# Shaping a minibinder interface against RecO

The target is the DNA repair protein RecO from Eubacteriales, possibly a single domain of it: MKLYKVLAVVLNSREMRDAHRILTIFSKEQGKIKVVAHGVTKPTSRKRGAVQSFSVTDFLLRRGRELDSISQCESREFFPGLWEDLDKMLYAGHIAELVDALTVDGDPHEAVFIHITKALRELDKTSDPELVVRWFELRLMALLGYLPGLNGCVNCGGELNGSTARFSTQAGGLVCSRCAAGAGGISCNKGTVAVMNTLLNWDIDKINRVRVAQPSRAQMKSIMREYLQWHMEKRSRSLQFMDKLNSFNPVYK

The starting design is a minibinder of 63 residues: MNMTKEEAKELAEKLLEIAIKEGFPDSQIRALKLALKKYPTTPDEKFVEYAEILKEIIENSLK

This is the structural model for those sequences.
Amino acid sequence: MKLYKVLAVVLNSREMRDAHRILTIFSKEQGKIKVVAHGVTKPTSRKRGAVQSFSVTDFLLRRGRELDSISQCESREFFPGLWEDLDKMLYAGHIAELVDALTVDGDPHEAVFIHITKALRELDKTSDPELVVRWFELRLMALLGYLPGLNGCVNCGGELNGSTARFSTQAGGLVCSRCAAGAGGISCNKGTVAVMNTLLNWDIDKINRVRVAQPSRAQMKSIMREYLQWHMEKRSRSLQFMDKLNSFNPVYK
Amino acid sequence: MNMTKEEAKELAEKLLEIAIKEGFPDSQIRALKLALKKYPTTPDEKFVEYAEILKEIIENSLK
């Protein structure tokens, strides 16, 4: 018997020739997997919704040599609001790409599965999708072991007593004015630090009541864009290095 | 950056053709279709922003 079950979120789904679909799914049990679906483009199939991006679906998979295939699937949750609002659609794509880029194939991470599922559910109905995305990004980094230092200067350990500190991506967090003397980094005022700590510590139900002023939204956007990009590029360079080592294998010569 | 709303529409239409031809993820194709559907009622600056974001997403998908 080569069948197995997973509960997964569809990170992306693309149609291939001959009515096949290729899915990247992030499963609770088996981690990230690429799977093939045959014949799901037929108009009458309830499976069509189950293999759509961002759906949470129970899959019965058949193990294959190169790709596993979908034997059966049943949608458990789907998020129609994501498809009716362009901002939500773009943000859902963004968080799915983050999970794809920052996770290893076949490596289960149940907390990440729960996190992205919760994020998509909230994004579907929220009036503040930007805040949901910032909440997702910060907590994802914490779950992956890249929690930025927000509770003191990461350089000297001193308190952040001024109205403004600077966020240093390379240092991994906030630096006080003394340690940041003349250096780069992104300005991060007290209000922004308070919001970021709220997003890290409060459940999503509570953050729906938080009002965030535009200056703090702008600072958080800049910080998270740079921080996420740096970590994604760092991981990509590590993978490229491993690929280069494999290309020097004696079999390749 | 100084793209007009009409130039942004033309860009979005071209991106949609590429995305369909190359078999891009359904979320990207649907986002392009929705942006074009909303073109008449979307403020100029907002539509240009959408087109620039979608251009970046599509370009990254080609890598």
């Amino acid at each position: 018997m080569k069948l197995y079950k997973v509960l997964a979120v569809v990170l992306n789904s693309r149609e291939m020739r001959d009515a096949h679909r290729i899915l990247t799914i992030f499963s609770k049990e088996q981690g990230k997997i690429k799977v093939v679906a045959h014949g799901v483009t037929k108009p009458t199939s309830r499976k069509r919704g189950a293999v759509q991006s961002f759906s949470v679906t129970d899959f019965l998979l058949r193990r294959g040599r190169e790709l596993d295939s979908i034997s059966q699937c049943e949608s458990r949750e789907f998020f129609p609001g994501l498809w009716e609002d362009l901002d939500k659609m773009l943000y859902a794509g963004h968080i799915a790409e983050l999970v794809d880029a920052l996770t290893v194939d076949g490596d289960p991470h149940e907390a990440v599965f729960i996190h992205i599922t919760k994020a998509l559910r909230e994004l579907d109905k929220t009036s503040d999708p930007e805040l949901v995305v910032r909440w997702f990004e910060l907590r994802l980094m914490a779950l992956l072991g890249y929690l930025p230092g927000l509770n003191g200067c990461v350089n000297c350990g001193g308190e952040l007593n001024g109205s403004t500190a600077r966020f240093s991506t390379q240092a991994g967090g906030l630096v006080c004015s003394r340690c940041a003397a003349g250096a780069g980094g992104i300005s991060c005022n007290k209000g922004t630090v308070a919001v970021m700590n709220t997003l890290l510590n409060w459940d999503i139900d509570k953050i729906n009541r938080v009002r965030v002023a535009q200056p703090s939204r702008a600072q958080m956007k800049s910080i998270m864009r740079e921080y996420l990009q740096w970590h994604m590029e760092k991981r990509s360079r590590s993978l490229q290095f491993m690929d280069k080592l494999n290309s020097f294998n004696p079999v390749y010569k | 950056m100084n793209m007009t709303k009409e130039e942004a529409k033309e860009l979005a239409e071209k991106l949609l053709e590429i995305a369909i031809k190359e078999g891009f993820p359904d979320s990207q194709i649907r986002a392009l279709k929705l942006a074009l559907k909303k073109y008449p009622t979307t403020p100029d600056e907002k539509f240009v922003e959408y087109a620039e974001i979608l251009k970046e997403i599509i370009e990254n998908s080609l890598k």

The site on RecO has two parts. One consists of strand and loop residues, including Asn12, Ser13, Arg14, Arg21, Ser53 and Phe54, and faces a binder loop and the start of the binder's second helix. The other is a mostly helical stretch bearing Trp83, Leu86, Asp87, Met89 and Leu90, which meets the binder's second and third helices.

All structures and binding effects described here come from computation, not measurement. Each variant is compared with the parent sequence, meaning the best design so far, and its substitutions are carried forward only if it ranks better.

## The binder's loop and second helix

Changing the binder's Asp26 to Asn gives a variant that ranks worse. Asp26 forms a backbone hydrogen bond with the target's Ser13 and a salt bridge with its Arg21. Asparagine, similar in size but neutral, keeps only the backbone bond, so the missing charge is a likely cause. Farther away, binder Ile53 loses its packing against target Leu90.

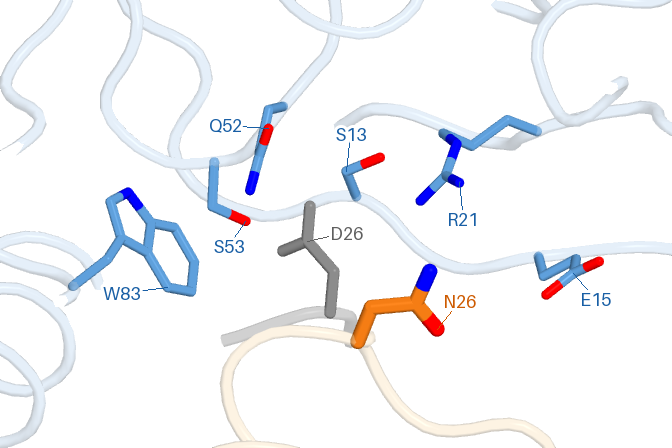
Asp26 to Asn near target Ser13, Arg21 and Ser53, with the old side chain in gray, the new one in orange and target residues in blue. These views use one predicted model apiece and draw its polar contacts as dashes; some don't hold up in repeat predictions, and the text doesn't count them.

Ser27 to Ile, combined with Lys46 to Tyr, ranks far worse. In the parent sequence, Ser27 rests against the target's Phe54 and Trp83, and Lys46 pairs with the target's Asp87. The variant cannot be placed reliably on RecO, leaving no contacts to show which substitution is responsible.

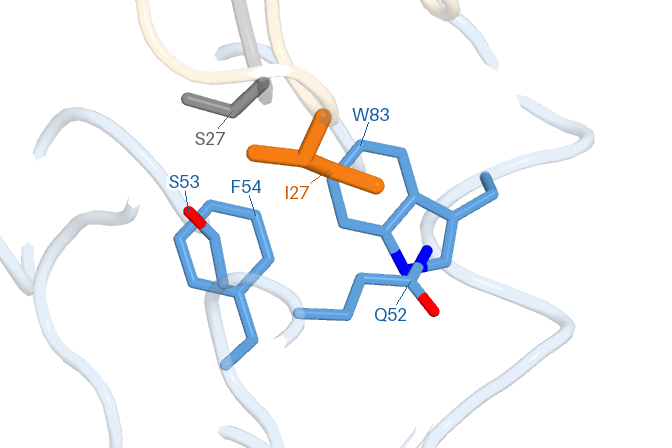
Ser27 to Ile, laid onto the parent pose, beside target Ser53, Phe54 and Trp83.

With Phe24 to Asp, the design underperforms badly in silico. This loop phenylalanine only grazes the target's Arg14, yet the variant has no dependable bound arrangement. Replacing a hydrophobic ring with a small charged group may unsettle the loop that leads into the second helix.

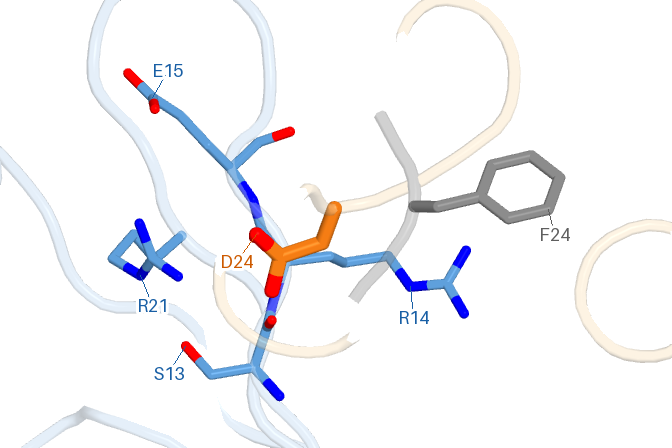
Phe24 to Asp, laid onto the parent pose, near target Arg14, Glu15 and Arg21.

The pairing of Ala31 to Arg and Lys38 to His also ranks far worse. Ala31 sits against the target's Met89, whereas arginine reaches target Leu86 and Leu90 and forms a salt bridge with Glu97. His38 brushes the target's Glu84, where lysine had no steady partner. Binder Arg30 gains contacts, but Ser27 loses target Trp83 and Ile53 loses target Leu90. A bulky residue at position 31 may disturb the fit, although its effect is not isolated here.

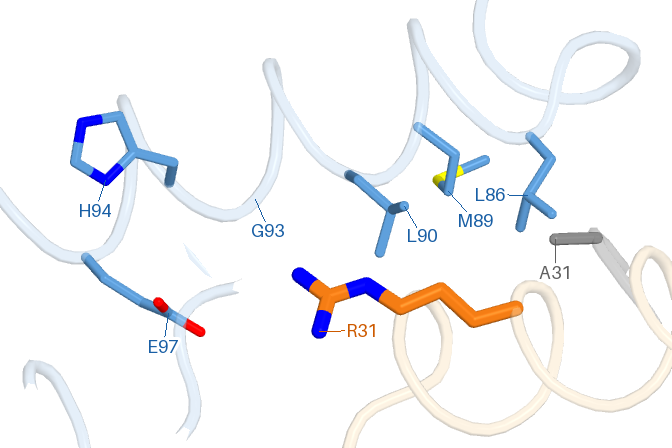
Ala31 to Arg among target Leu86, Met89, Leu90 and Glu97.

Ser27 to Glu together with Arg30 to Gln ranks far better, and this variant becomes the parent sequence. Glu27 retains the packing against target Phe54 and Trp83, and now both touches and hydrogen bonds to target Ser53. Gln30 lies against Trp83 as arginine did, while binder Ile53 slips off target Leu90. The fuller contact at position 27 and the removal of a positive charge at position 30 could each contribute.

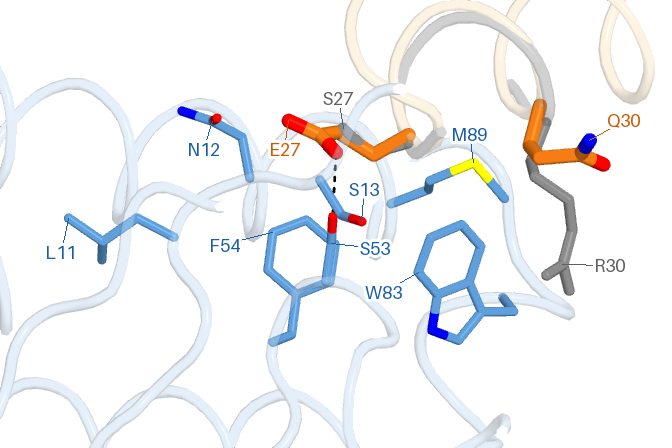
Ser27 to Glu and Arg30 to Gln, with target Ser53, Phe54, Trp83 and Met89.

Substituting Asp26 to Ile makes the design rank far worse. The backbone bond to target Ser13 survives, but isoleucine can only lean against target Glu15 and Arg21, with no charge pairing. The binder shifts, Gln30 leaves target Trp83, and new contacts form with target Tyr91, His94 and Arg225. A hydrophobic side chain appears poorly suited to the charged patch around position 26.

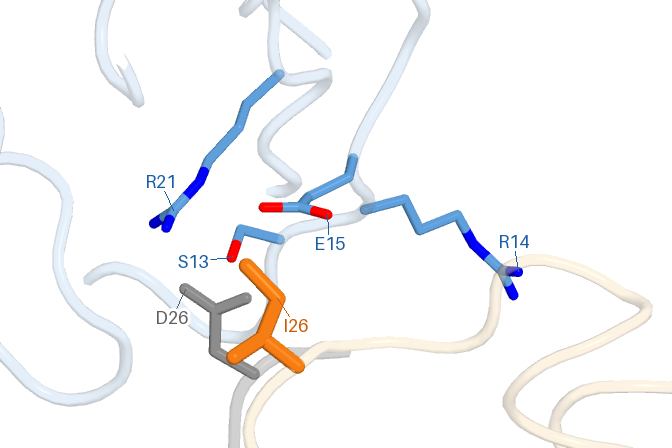
Asp26 to Ile beside target Ser13, Glu15 and Arg21.

## The target's helical face

The variant Ala31 to Leu underperforms the parent sequence in silico. Leucine keeps the contact with target Met89 and extends to Leu90, and binder Ala35 meets target Leu86. In exchange, binder Pro25 loses target Asn12 and binder Leu54 loses Leu90. Taken with the arginine variant, this suggests that extra bulk at position 31 displaces packing elsewhere, even when its hydrophobic character matches the surface.

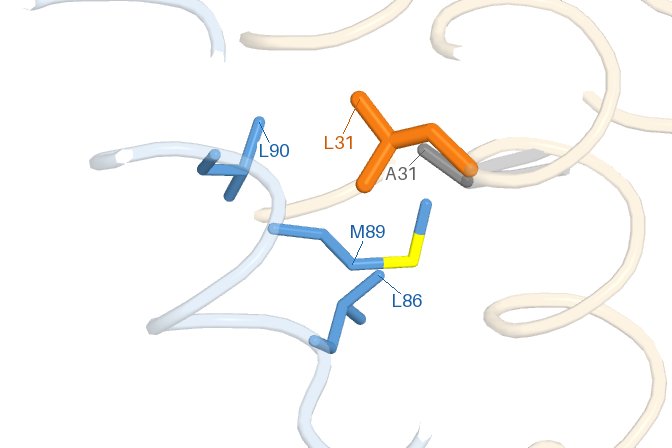
Ala31 to Leu against target Leu86, Met89 and Leu90.

Combining Pro25 to Gln with Tyr50 to Asn ranks far worse. Gln25 still touches the target's Asn12. Tyr50, however, lies across target Leu86, Asp87 and Leu90 and hydrogen bonds to Asp87, and asparagine trades all of this for target Phe248 in a shifted pose. Binder Glu27, Ala31 and Leu54 also lose contacts, though Asp26 and Gln30 gain some. Removing the broad aromatic ring is a plausible cause, but losing proline's rigidity may matter too.

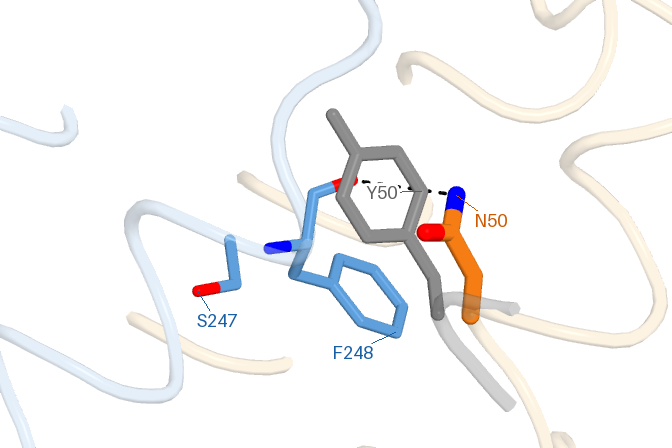
Tyr50 to Asn, with the parent binder laid onto the new pose, near target Ser247 and Phe248.

## The Ser53 region and its flanks

A variant carrying Phe24 to Tyr and Asp26 to Glu ranks worse. Tyr24, like phenylalanine, hardly reaches the target's Arg14. Glu26 preserves the bonds to target Ser13 and Arg21 and adds packing against Trp83, so the contacts do not explain the decline.

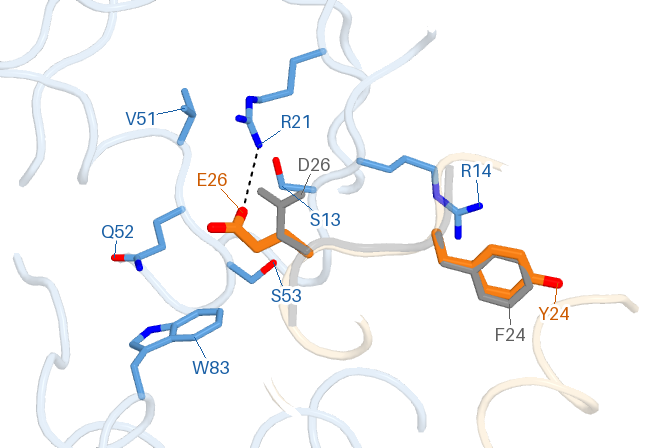
Phe24 to Tyr and Asp26 to Glu, with target Ser13, Arg14, Arg21 and Trp83.

Gly23 to Ile with Glu27 to Leu underperforms by a wide margin in silico. In the parent sequence, Gly23 skims target Arg14 and Glu15, and Glu27 hydrogen bonds to target Ser53. No trustworthy pose emerges for the variant. A branched residue might strain the loop, or leucine might fit poorly at position 27, and the two effects cannot be separated.

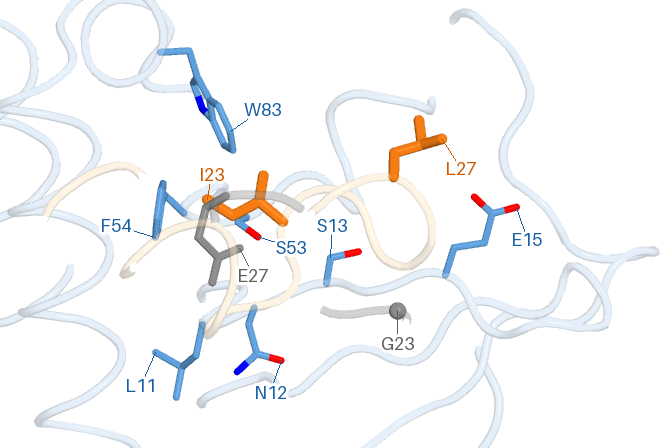
Gly23 to Ile and Glu27 to Leu, laid onto the parent pose, near target Glu15, Ser53, Phe54 and Trp83.

On its own, Glu27 to Ile ranks about level with the parent sequence and is not kept. Isoleucine packs against target Ser53, Phe54 and Gly93, giving up Trp83 and the hydrogen bond to Ser53. Binder Asp26 now hydrogen bonds to Ser53 and rests against target Ser13, but loses its salt bridge, and binder Pro25 and Ala31 each lose some packing. The gains and losses seem to cancel.

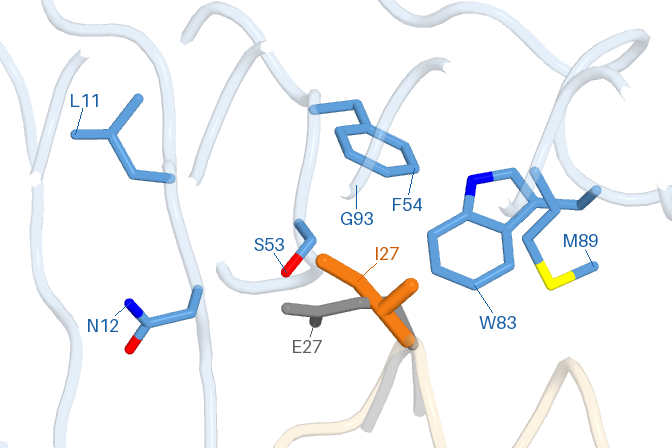
Glu27 to Ile among target Ser53, Phe54, Trp83 and Gly93.

When Asp26 to Gln accompanies Lys46 to His, the design ranks far worse. Gln26 holds the backbone bond to target Ser13 but has no salt bridge to Arg21. Lys46 is by now only lightly in touch with target Asp87, and histidine makes no lasting contact. The result fits a preference for aspartate at position 26, although His46 may share the cost.

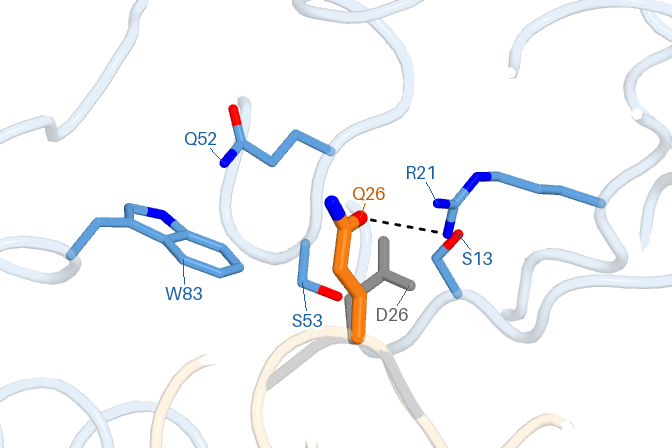
Asp26 to Gln, with the parent binder laid onto the new pose, beside target Ser13, Arg21 and Ser53.

Ile53 to Val leaves the ranking essentially unchanged, and the parent sequence stands. Both side chains make only glancing contact with the target's Leu90, which probably explains why removing a carbon matters so little.

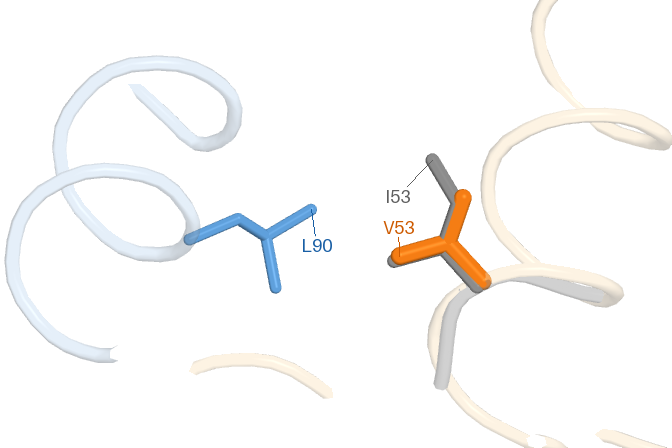
Ile53 to Val beside target Leu90.

Glu27 to Asn outperforms the parent sequence in silico and is carried forward. Asparagine keeps the packing against target Ser53, Phe54 and Trp83, without glutamate's hydrogen bond. Binder Asp26 settles against target Ser13 and bonds to both the backbone and side chain of Ser53, while binder Ala31 loses target Met89. The isoleucine variant shows a similar rearrangement, but here the salt bridge to target Arg21 survives. The benefit of the shorter side chain may therefore lie in what it lets its neighbor do.

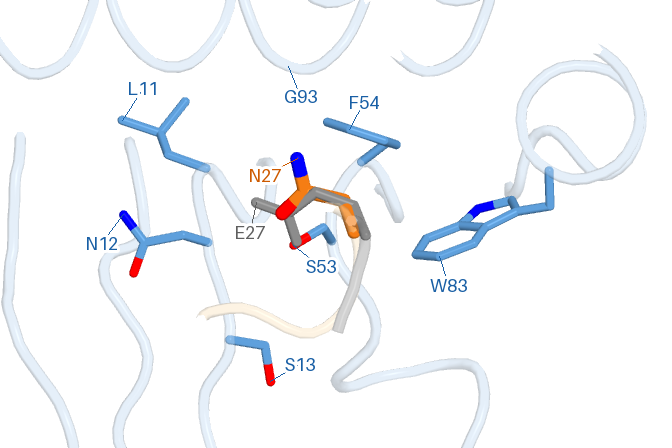
Glu27 to Asn, with target Ser13, Ser53, Phe54 and Trp83.

## The rim and the Leu86 patch

Gly23 to Arg plus Gln28 to Tyr ranks about the same, so neither is retained. Gly23's backbone hydrogen bond to target Arg14 gives way to arginine packing against target Met16, close to the like charge of target Arg17. Tyr28 packs against and hydrogen bonds to target Glu97, which glutamine scarcely reaches. Binder Lys38 and Lys46 gain polar contacts with target Glu84 and Asp87, respectively. Repulsion and the lost backbone bond may offset these additions.

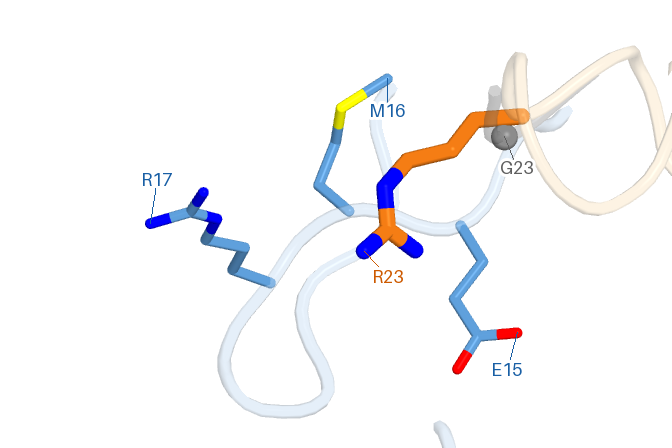
Gly23 to Arg near target Glu15, Met16 and Arg17.

The variant with Phe24 to Leu and Lys38 to Asn ranks better and becomes the parent sequence. Both positions remain marginal: Leu24 grazes target Arg14, where phenylalanine also grazed Ser13, and the light contact of residue 38 moves from target Glu84 to Leu86. The pose shifts, with binder Gln30 gaining a hydrogen bond to the backbone of target Trp83 as binder Asn27 leaves that residue. The benefit may come indirectly from this reseating, and neither substitution can be credited alone.

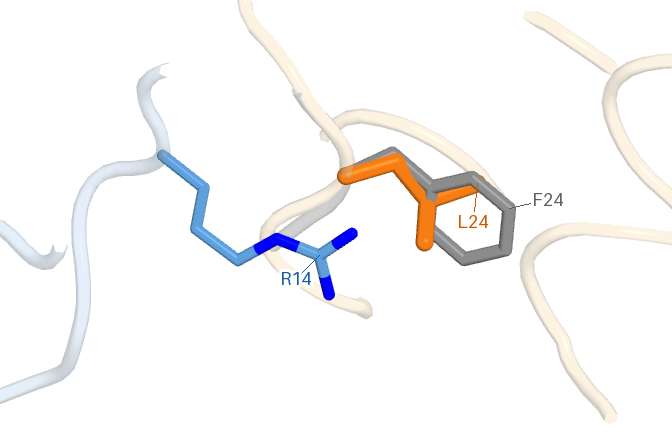
Phe24 to Leu beside target Arg14.

Leu34 to Lys with Ala35 to Thr ranks far worse. Leu34 covers target Glu84, Asp85 and Leu86, whereas lysine contacts only Leu86, which Thr35, like alanine, merely brushes. The binder moves, and although its Asn27 and Gln28 gain hydrogen bonds, Asp26 loses its bonds to target Ser53 and its packing against Ser13. Leucine may help seat the whole helix, though threonine, which is less favorable in helices than alanine, could also be at fault.

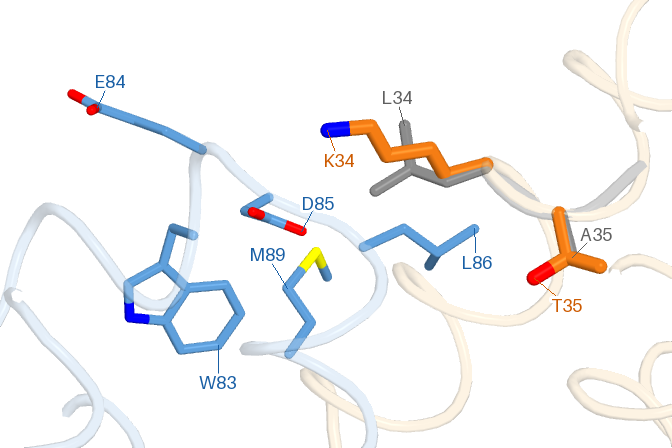
Leu34 to Lys and Ala35 to Thr, with the parent binder laid onto the new pose, near target Glu84, Asp85 and Leu86.

## The whole interface

The best design carries Phe24 to Leu, Ser27 to Asn, Arg30 to Gln and Lys38 to Asn. It ranks far better than the starting design, and its interface is predicted with confidence.

Its sequence is: MNMTKEEAKELAEKLLEIAIKEGLPDNQIQALKLALKNYPTTPDEKFVEYAEILKEIIENSLK

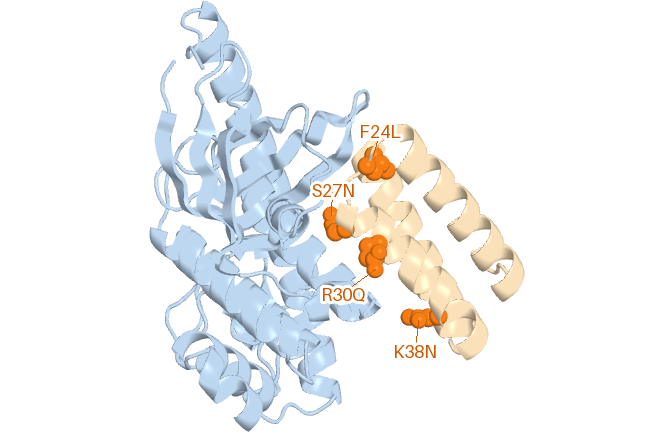
The final complex, with RecO in pale blue, the binder in pale orange and side chains that differ from the start as orange spheres.

On the strand side of the site, the predictions favor aspartate at binder position 26, where it bonds to the target's Ser13, Arg21 and Ser53. Every variant that replaces it ranks lower. Beside it, Pro25 lies against target Asn12 and Arg14, and position 27 does best with a compact asparagine against target Phe54.

On the helical side, the favored design places Gln30 against target Trp83 and Met89, the hydrophobic Leu34 over target residues 84 to 86, and the aromatic Tyr50 across target Leu86 and Leu90 with a hydrogen bond to Asp87. Support for these choices, as for Pro25, comes from paired substitutions and is less direct.

The predictions also favor a hydrophobic residue at binder position 24 and a small one at 31. They argue against aspartate at 24, added bulk at 31, and new contacts that come at the expense of those around Asp26 and Tyr50.